# Variants of a minibinder against a RanBP2-type domain-containing protein

The target is a RanBP2-type domain-containing protein from Gammaproteobacteria.

Target sequence: MEKIFTDQNLMLVVNVQNLLAAEGILGELRNTYASGASGSLAFTEVWPELWIAKRDVARASAVLSALSQQPEQAWICASCVEENPSSFDFCWQCGEPSP

Starting binder sequence: SYHAFRIYNRIIYSAEEITRQLSILADFIKRLAKGEEVIQVNLEFVEEQIKIVERELEELGEDNPEYRILKKMLEMFREQLEELIEEMRQ

Structure prediction before any mutation:
């Protein structure tokens, strides 16, 4: 097992886990503590980690590199002219549905 | 790039990073609404991630020109999540 990805935000690590699973690469989450736990040490010392089998490392690295180079197409709301990320089904400003 | 914001000894929140997080969150909510299975992602996870993003937005601060936009985006996601929960109970 080797560590392929880590971030302070668990959601980012979980997102990478799901992206790799879509390519048939199984990952194991480690250090999945809740962010902002009261009374804890500095969270910069304990970050969520994604671990994969060594045989998958080259393929996983290639998948992640290719995804980071793909531009996302934003859309412009016809009603209020606000720019929205491609993953939004509704305009964040006025609630108008995506085309 | 993405890794540049993680090199520092301190975590530096930026409007670009919060926007990326909201885009991922939107995708998770969309997939849950369609009944798609996502690894580790359920309604409780999504609700917890919304709270985390809210905290990061407050640390970014109202002085940032993107603050109001990001706050409105987050409020829209909370409404979408509440509607999803209500529909599932009916």
């Amino acid at each position: 097992m080797e560590k392929i990805f880590t971030d302070q935000n668990l959601m980012l690590v979980v997102n990478v886990q799901n992206l790799l699973a879509a390519e048939g690469i199984l990952g194991e989450l480690r250090n999945t503590y809740a962010s902002g736990a009261s009374g804890s040490l500095a969270f910069t010392e304990v970050w969520p980690e994604l671990w994969i089998a060594k045989r998958d490392v080259a393929r996983a690295s290639a998948v992640l590199s290719a995804l980071s180079q793909q531009p996302e197409q934003a859309w412009i709301c016809a009603s209020c002219v606000e720019e929205n990320p491609s993953s939004f089904d509704f305009c964040w400003q006025c609630g108008e549905p995506s085309p | 790039s993405y890794h540049a914001f993680r090199i520092y000894n301190r975590i530096i929140y930026s409007a670009e990073e919060i926007t990326r997080q909201l885009s991922i969150l939107a995708d998770f909510i969309k997939r849950l609404a369609k009944g798609e299975e996502v690894i580790q992602v359920n309604l409780e996870f999504v609700e917890e991630q919304i709270k985390i993003v809210e905290r990061e937005l407050e640390e970014l601060g109202e002085d940032n020109p993107e603050y109001r936009i990001l706050k409105k985006m987050l409020e829209m996601f909370r409404e979408q999540l509440e509607e999803l929960i209500e529909e599932m109970r009916q």

All structures and binding effects described here are computed, not measured.

(1) The Q21V variant is predicted to underperform the starting design by a wide margin. In binder helix 2, Q21 hydrogen-bonds to target N9 and lies against target M11. Valine is shorter and has no polar group, so loss of that bond is a plausible cause, although the variant yields no reliable complex to inspect. Q21 is kept.

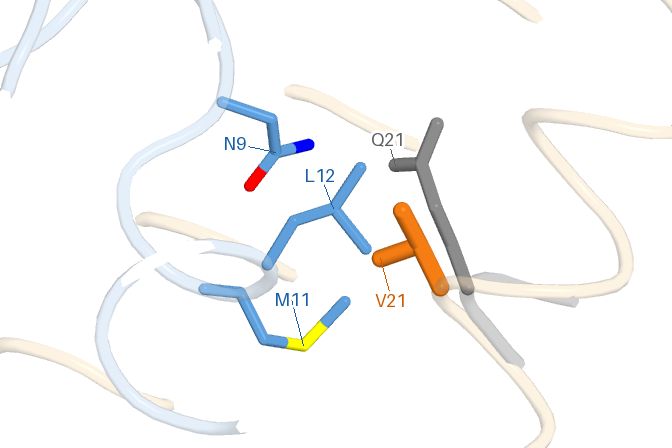
Q21V laid onto the earlier design's pose, with the old side chain in gray, the new one in orange and target N9, M11 and L12 in blue. Only one of the repeated predictions is pictured each time, with dashes for its possible hydrogen bonds; some don't hold up in repeat predictions, and the text doesn't count them.

(2) Relative to the starting design, Y13R is expected to make a much poorer binder. Y13 lies in a binder loop and has no consistent target contact in the starting complex, and the arginine variant cannot be placed on the target with confidence. These contacts leave the loss unexplained, and Y13 stays.

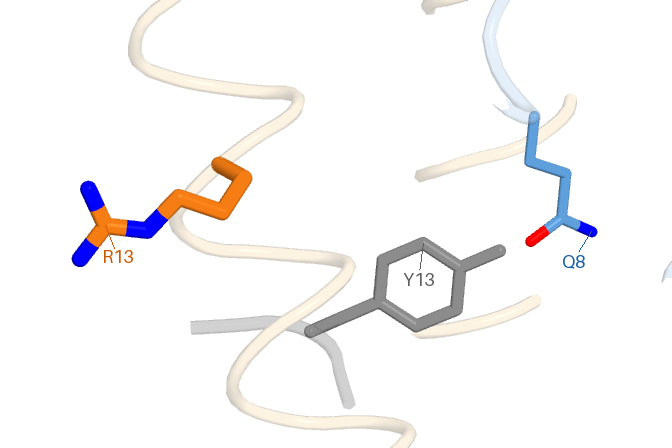
Y13R laid onto the earlier design's pose, with target Q8.

(3) Modelled with the target, the L25Y variant binds far less favorably than the starting design. L25, in binder helix 2, makes a hydrophobic contact with target M11. The larger, hydroxyl-bearing ring of tyrosine may not fit there, but the variant's binding mode is too uncertain to confirm this. The edit is dropped.

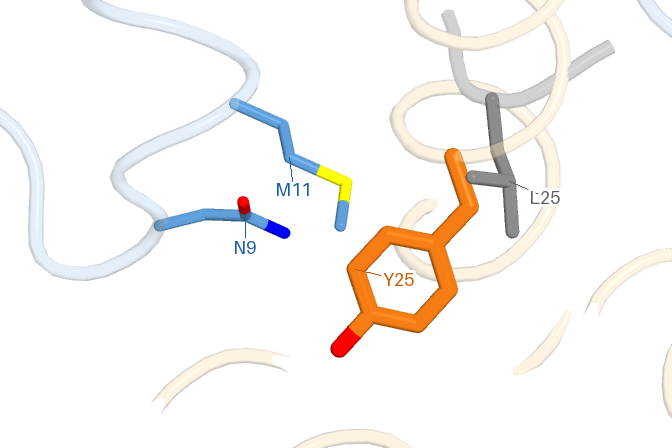
L25Y, with target N9 and M11.

(4) Y8G is predicted to improve binding greatly over the starting design. Neither residue at this position in binder helix 1 holds a contact with the target, but its neighbors gain several. Binder N9 hydrogen-bonds to the backbone of target E45 and meets target W47, and the backbone of binder I11 bonds to target Q8, while binder F28 loses contact with target V14. Glycine is small and allows unusual backbone angles, which may let the adjoining loop settle against the target. This variant becomes the best design so far.

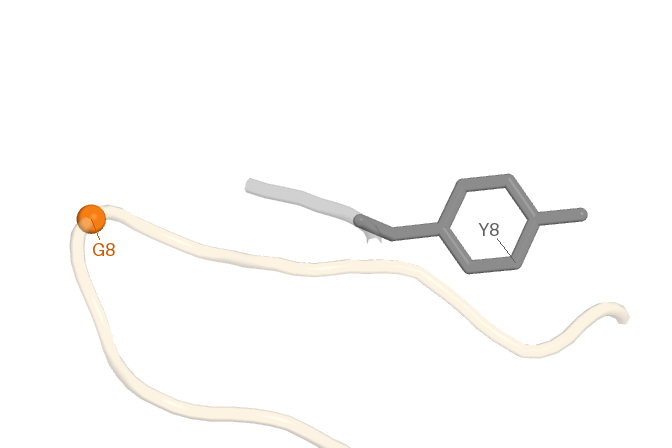
Y8G, with the old binder laid onto the new pose and no target residue close enough to be drawn.

(5) When I69K is introduced into the best design so far, predicted binding improves. Both side chains, in binder helix 4, rest against target W92. Lysine can lay its methylene groups along an indole ring while keeping its charge in water, which may suit this site. Elsewhere, binder S23 adds a hydrogen bond to target S87 and binder M76 reaches target F90, while binder N9 loses its packing with target W47. I69K is carried forward with Y8G.

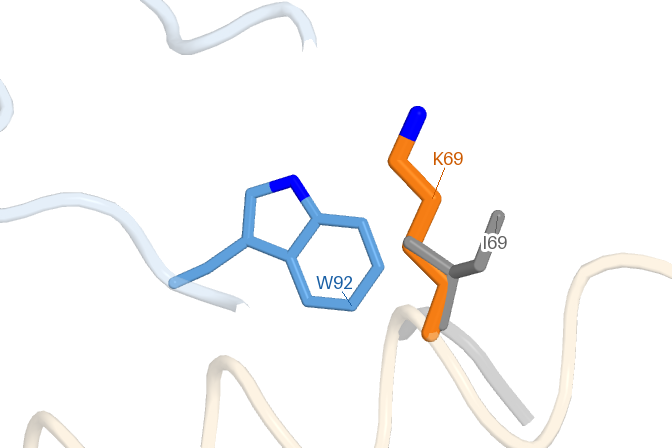
I69K, with target W92.

(6) The K30R variant is computed to perform much like the best design so far. In binder helix 2, K30 forms a salt bridge with target D89 and a hydrogen bond to the backbone of target S87. Arginine keeps both and also bonds to the backbone of target S86. That gain may be offset, since packing against D89 is lost and binder S23 gives up its contact with target P85 and a hydrogen bond to S87. K30 is retained.

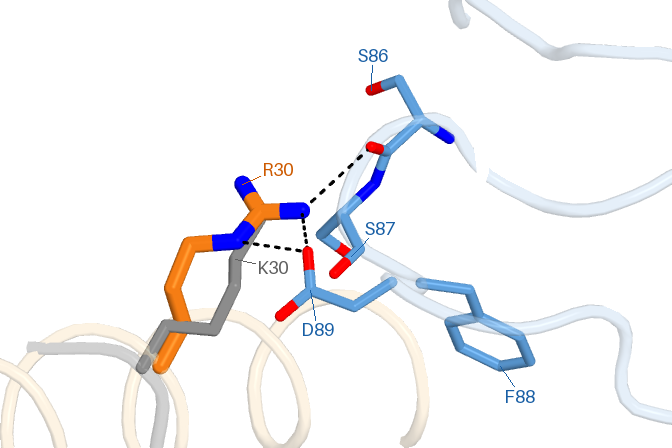
K30R, with target S86, S87, F88 and D89.

(7) Relative to the best design so far, A4Q gives a roughly equivalent binder in the predictions. Neither alanine nor glutamine engages the target consistently from this position in binder helix 1. Both are well suited to helices, so the exchange probably disturbs little. It is not adopted.

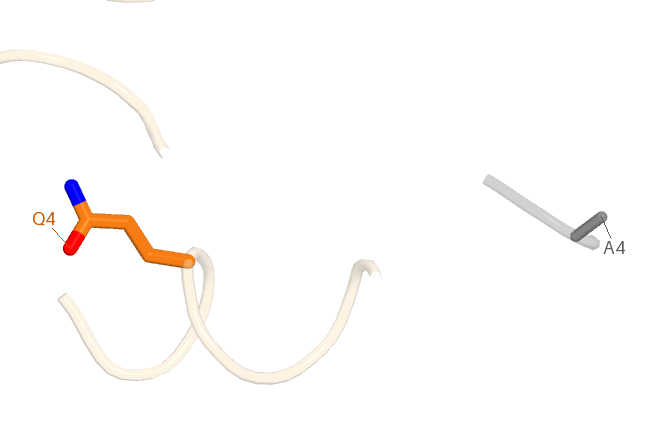
A4Q, with the old binder laid onto the new pose and no target residue near enough to be shown.

(8) In the modelled complex, the R10H variant binds about as favorably as the best design so far. Binder loop residue R10 lies against target Q8, whereas histidine only grazes it. This suggests that neither the contact nor the positive charge of arginine contributes much. R10 remains.

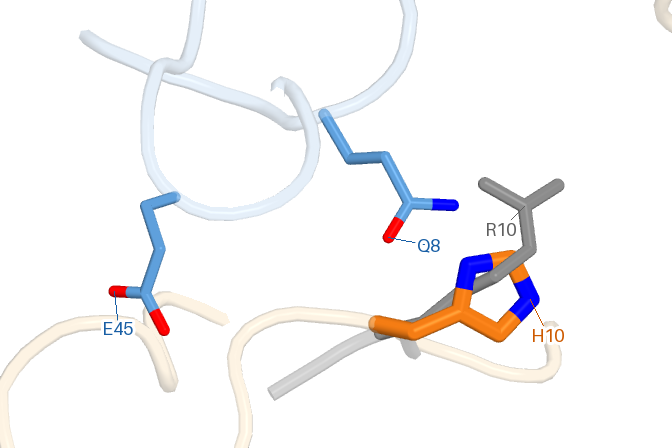
R10H, with target Q8 and E45.

(9) I11H has essentially no predicted effect on binding compared with the best design so far. In the binder loop, I11 touches target W47 and makes a backbone hydrogen bond to target Q8. Histidine keeps the bond, which needs no particular side chain, but loses the W47 contact. A new salt bridge between binder R20 and target E72 may compensate. The edit is not carried forward.

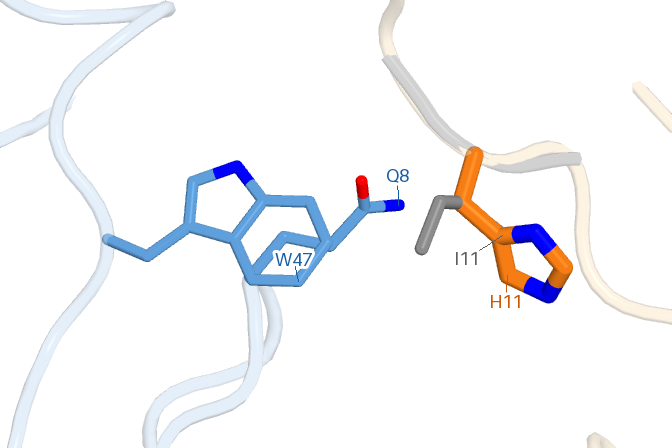
I11H, with target Q8 and W47.

(10) When I24Y is introduced into the best design so far, computed binding is greatly weakened. I24, in binder helix 2, sits against M11 and N15 on a target helix. Tyrosine keeps both contacts and also reaches target L12, but binder I39 and F45 lose their packing with target N18 and M11, respectively, and binder S23 loses a hydrogen bond to target S87. The bulky ring may wedge the surrounding surfaces apart. I24 is kept.

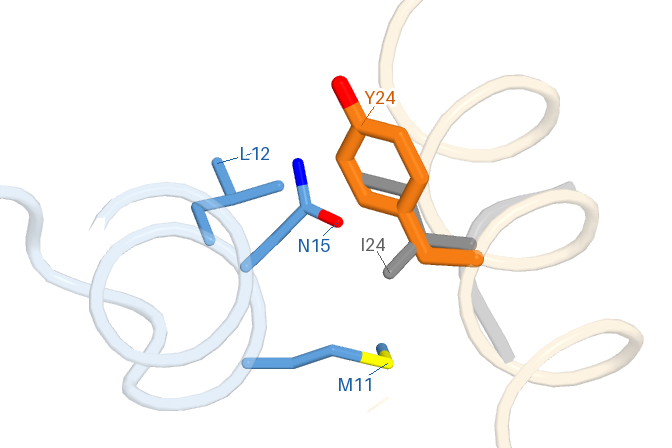
I24Y, with target M11, L12 and N15.

(11) The G8V variant is predicted to fall far short of the best design so far. Like glycine, valine makes no lasting target contact from binder helix 1, yet the binder shifts on the target. Binder I11 loses its backbone bond to target Q8, and binder Y13 loses the hydrogen bonds that it now makes to target D7 and the backbone of target N9. Binder F28 regains the contact with target V14 seen with Y8. Since tyrosine and valine both fare much worse than glycine, a side chain here probably hinders seating of the loop. G8 stays.

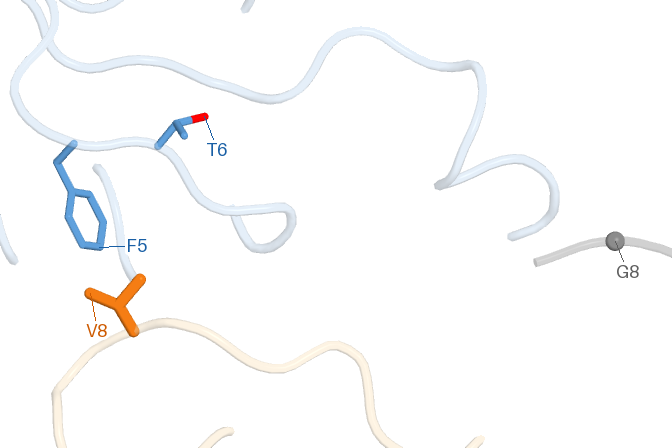
G8V, with the old binder laid onto the new pose and target F5 and T6 drawn.

(12) F77L is expected to improve binding over the best design so far. In binder helix 4, both phenylalanine and leucine contact target F88, and with leucine, nearby binder M73 also rests against target P85. The smaller side chain remains hydrophobic and may let the helix fit this patch more closely. The edit is carried forward, giving Y8G+I69K+F77L.

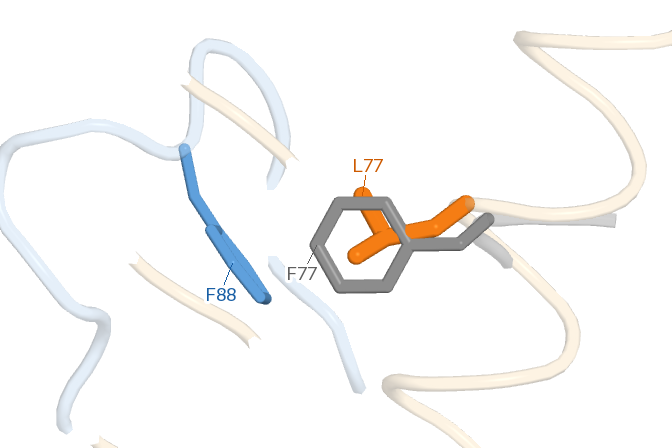
F77L, with target F88.

(13) Relative to the best design so far, I24A is predicted to make a far poorer binder. Alanine still touches target M11 and N15 from binder helix 2, but other contacts rearrange. Binder I11 trades target Q8 and W47 for target F43, binder Y13 loses its bond to target D7, and binder Q21 gains packing with target N9. Binder E17 also comes close to target D7, pairing like charges. Together with I24Y, this suggests that position 24 needs a medium-sized hydrophobic side chain to keep the surfaces aligned. The edit is dropped.

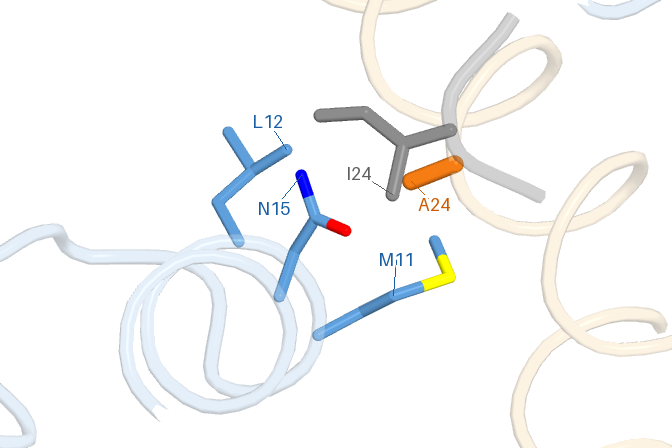
I24A, with target M11, L12 and N15.

(14) Modelled with the target, the N9S variant binds about as well as the best design so far. Binder N9, in the loop after helix 1, now only brushes target W47, and serine makes similarly marginal contact with target Q8 and W47. Either small polar residue appears adequate at this edge of the interface. The asparagine is retained.

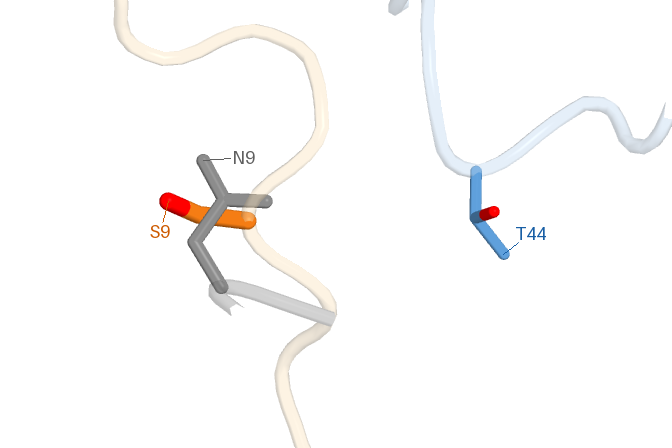
Binder edit N9S, with target T44.

(15) Q49W sharply weakens predicted binding compared with the best design so far. Both side chains contact target M11 from binder helix 3, and binder I11 gains packing with target Q8, so the contacts do not account for the loss. One possibility is that the large, rigid indole crowds the other binder residues gathered around M11. Q49 is kept.

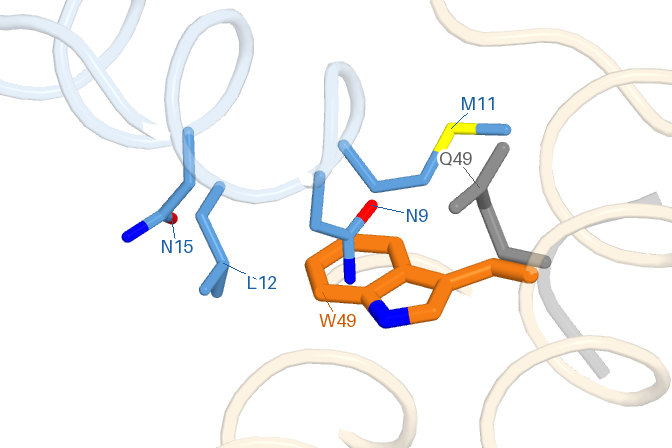
Q49W, with target N9, M11, L12 and N15.

(16) When S23T is introduced into the best design so far, computed binding is left essentially unchanged. In binder helix 2, S23 touches target P85 and hydrogen-bonds to target S87 through both backbone and side chain. Threonine preserves the packing and the backbone bond but loses the side-chain bond, which therefore seems dispensable. S23 remains.

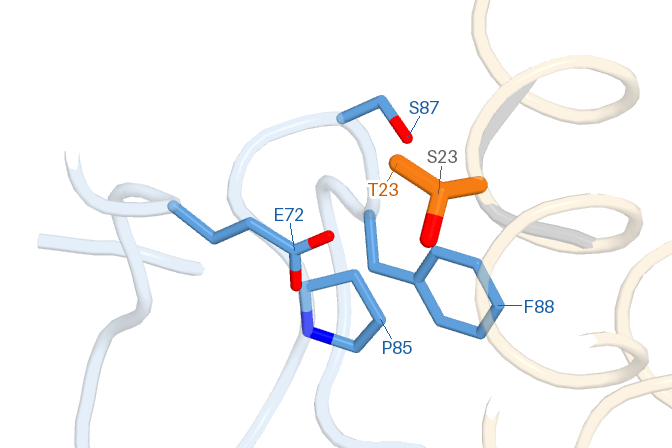
S23T, with target E72, P85, S87 and F88.

The best design overall is Y8G+I69K+F77L. It is predicted to bind far better than the starting design, and its interface is modelled with confidence.

Final binder sequence: SYHAFRIGNRIIYSAEEITRQLSILADFIKRLAKGEEVIQVNLEFVEEQIKIVERELEELGEDNPEYRKLKKMLEMLREQLEELIEEMRQ

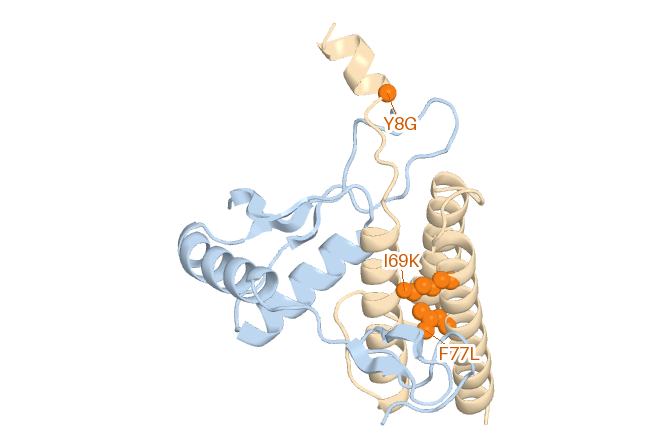
The whole final complex, with the target in pale blue, the binder in pale orange and the side chains that differ from the start as orange spheres.

The predictions favor a binder that fits closely around target M11 and its helix, using binder Q21, I24, L25, F28, F45 and Q49. They favor glutamine at position 21, which hydrogen-bonds to target N9, and medium-sized aliphatic side chains at 24 and 25. Valine at 21, alanine at 24 and large aromatic rings at 24, 25 or 49 are strongly disfavored.

At the patch formed by target P85, F88, F90 and W92, the favored design presents hydrophobic M73, M76 and L77, with leucine preferred to phenylalanine at 77 and lysine to isoleucine at 69. Either lysine or arginine at binder position 30 supplies the positive charge that pairs with target D89.

The predictions also strongly favor glycine over tyrosine or valine at binder position 8, apparently because it lets the following loop hydrogen-bond to target D7, Q8 and N9. In that loop, tyrosine is much preferred to arginine at 13. The substitutions tried at binder positions 4, 9, 10, 11 and 23 are tolerated but bring no predicted gain.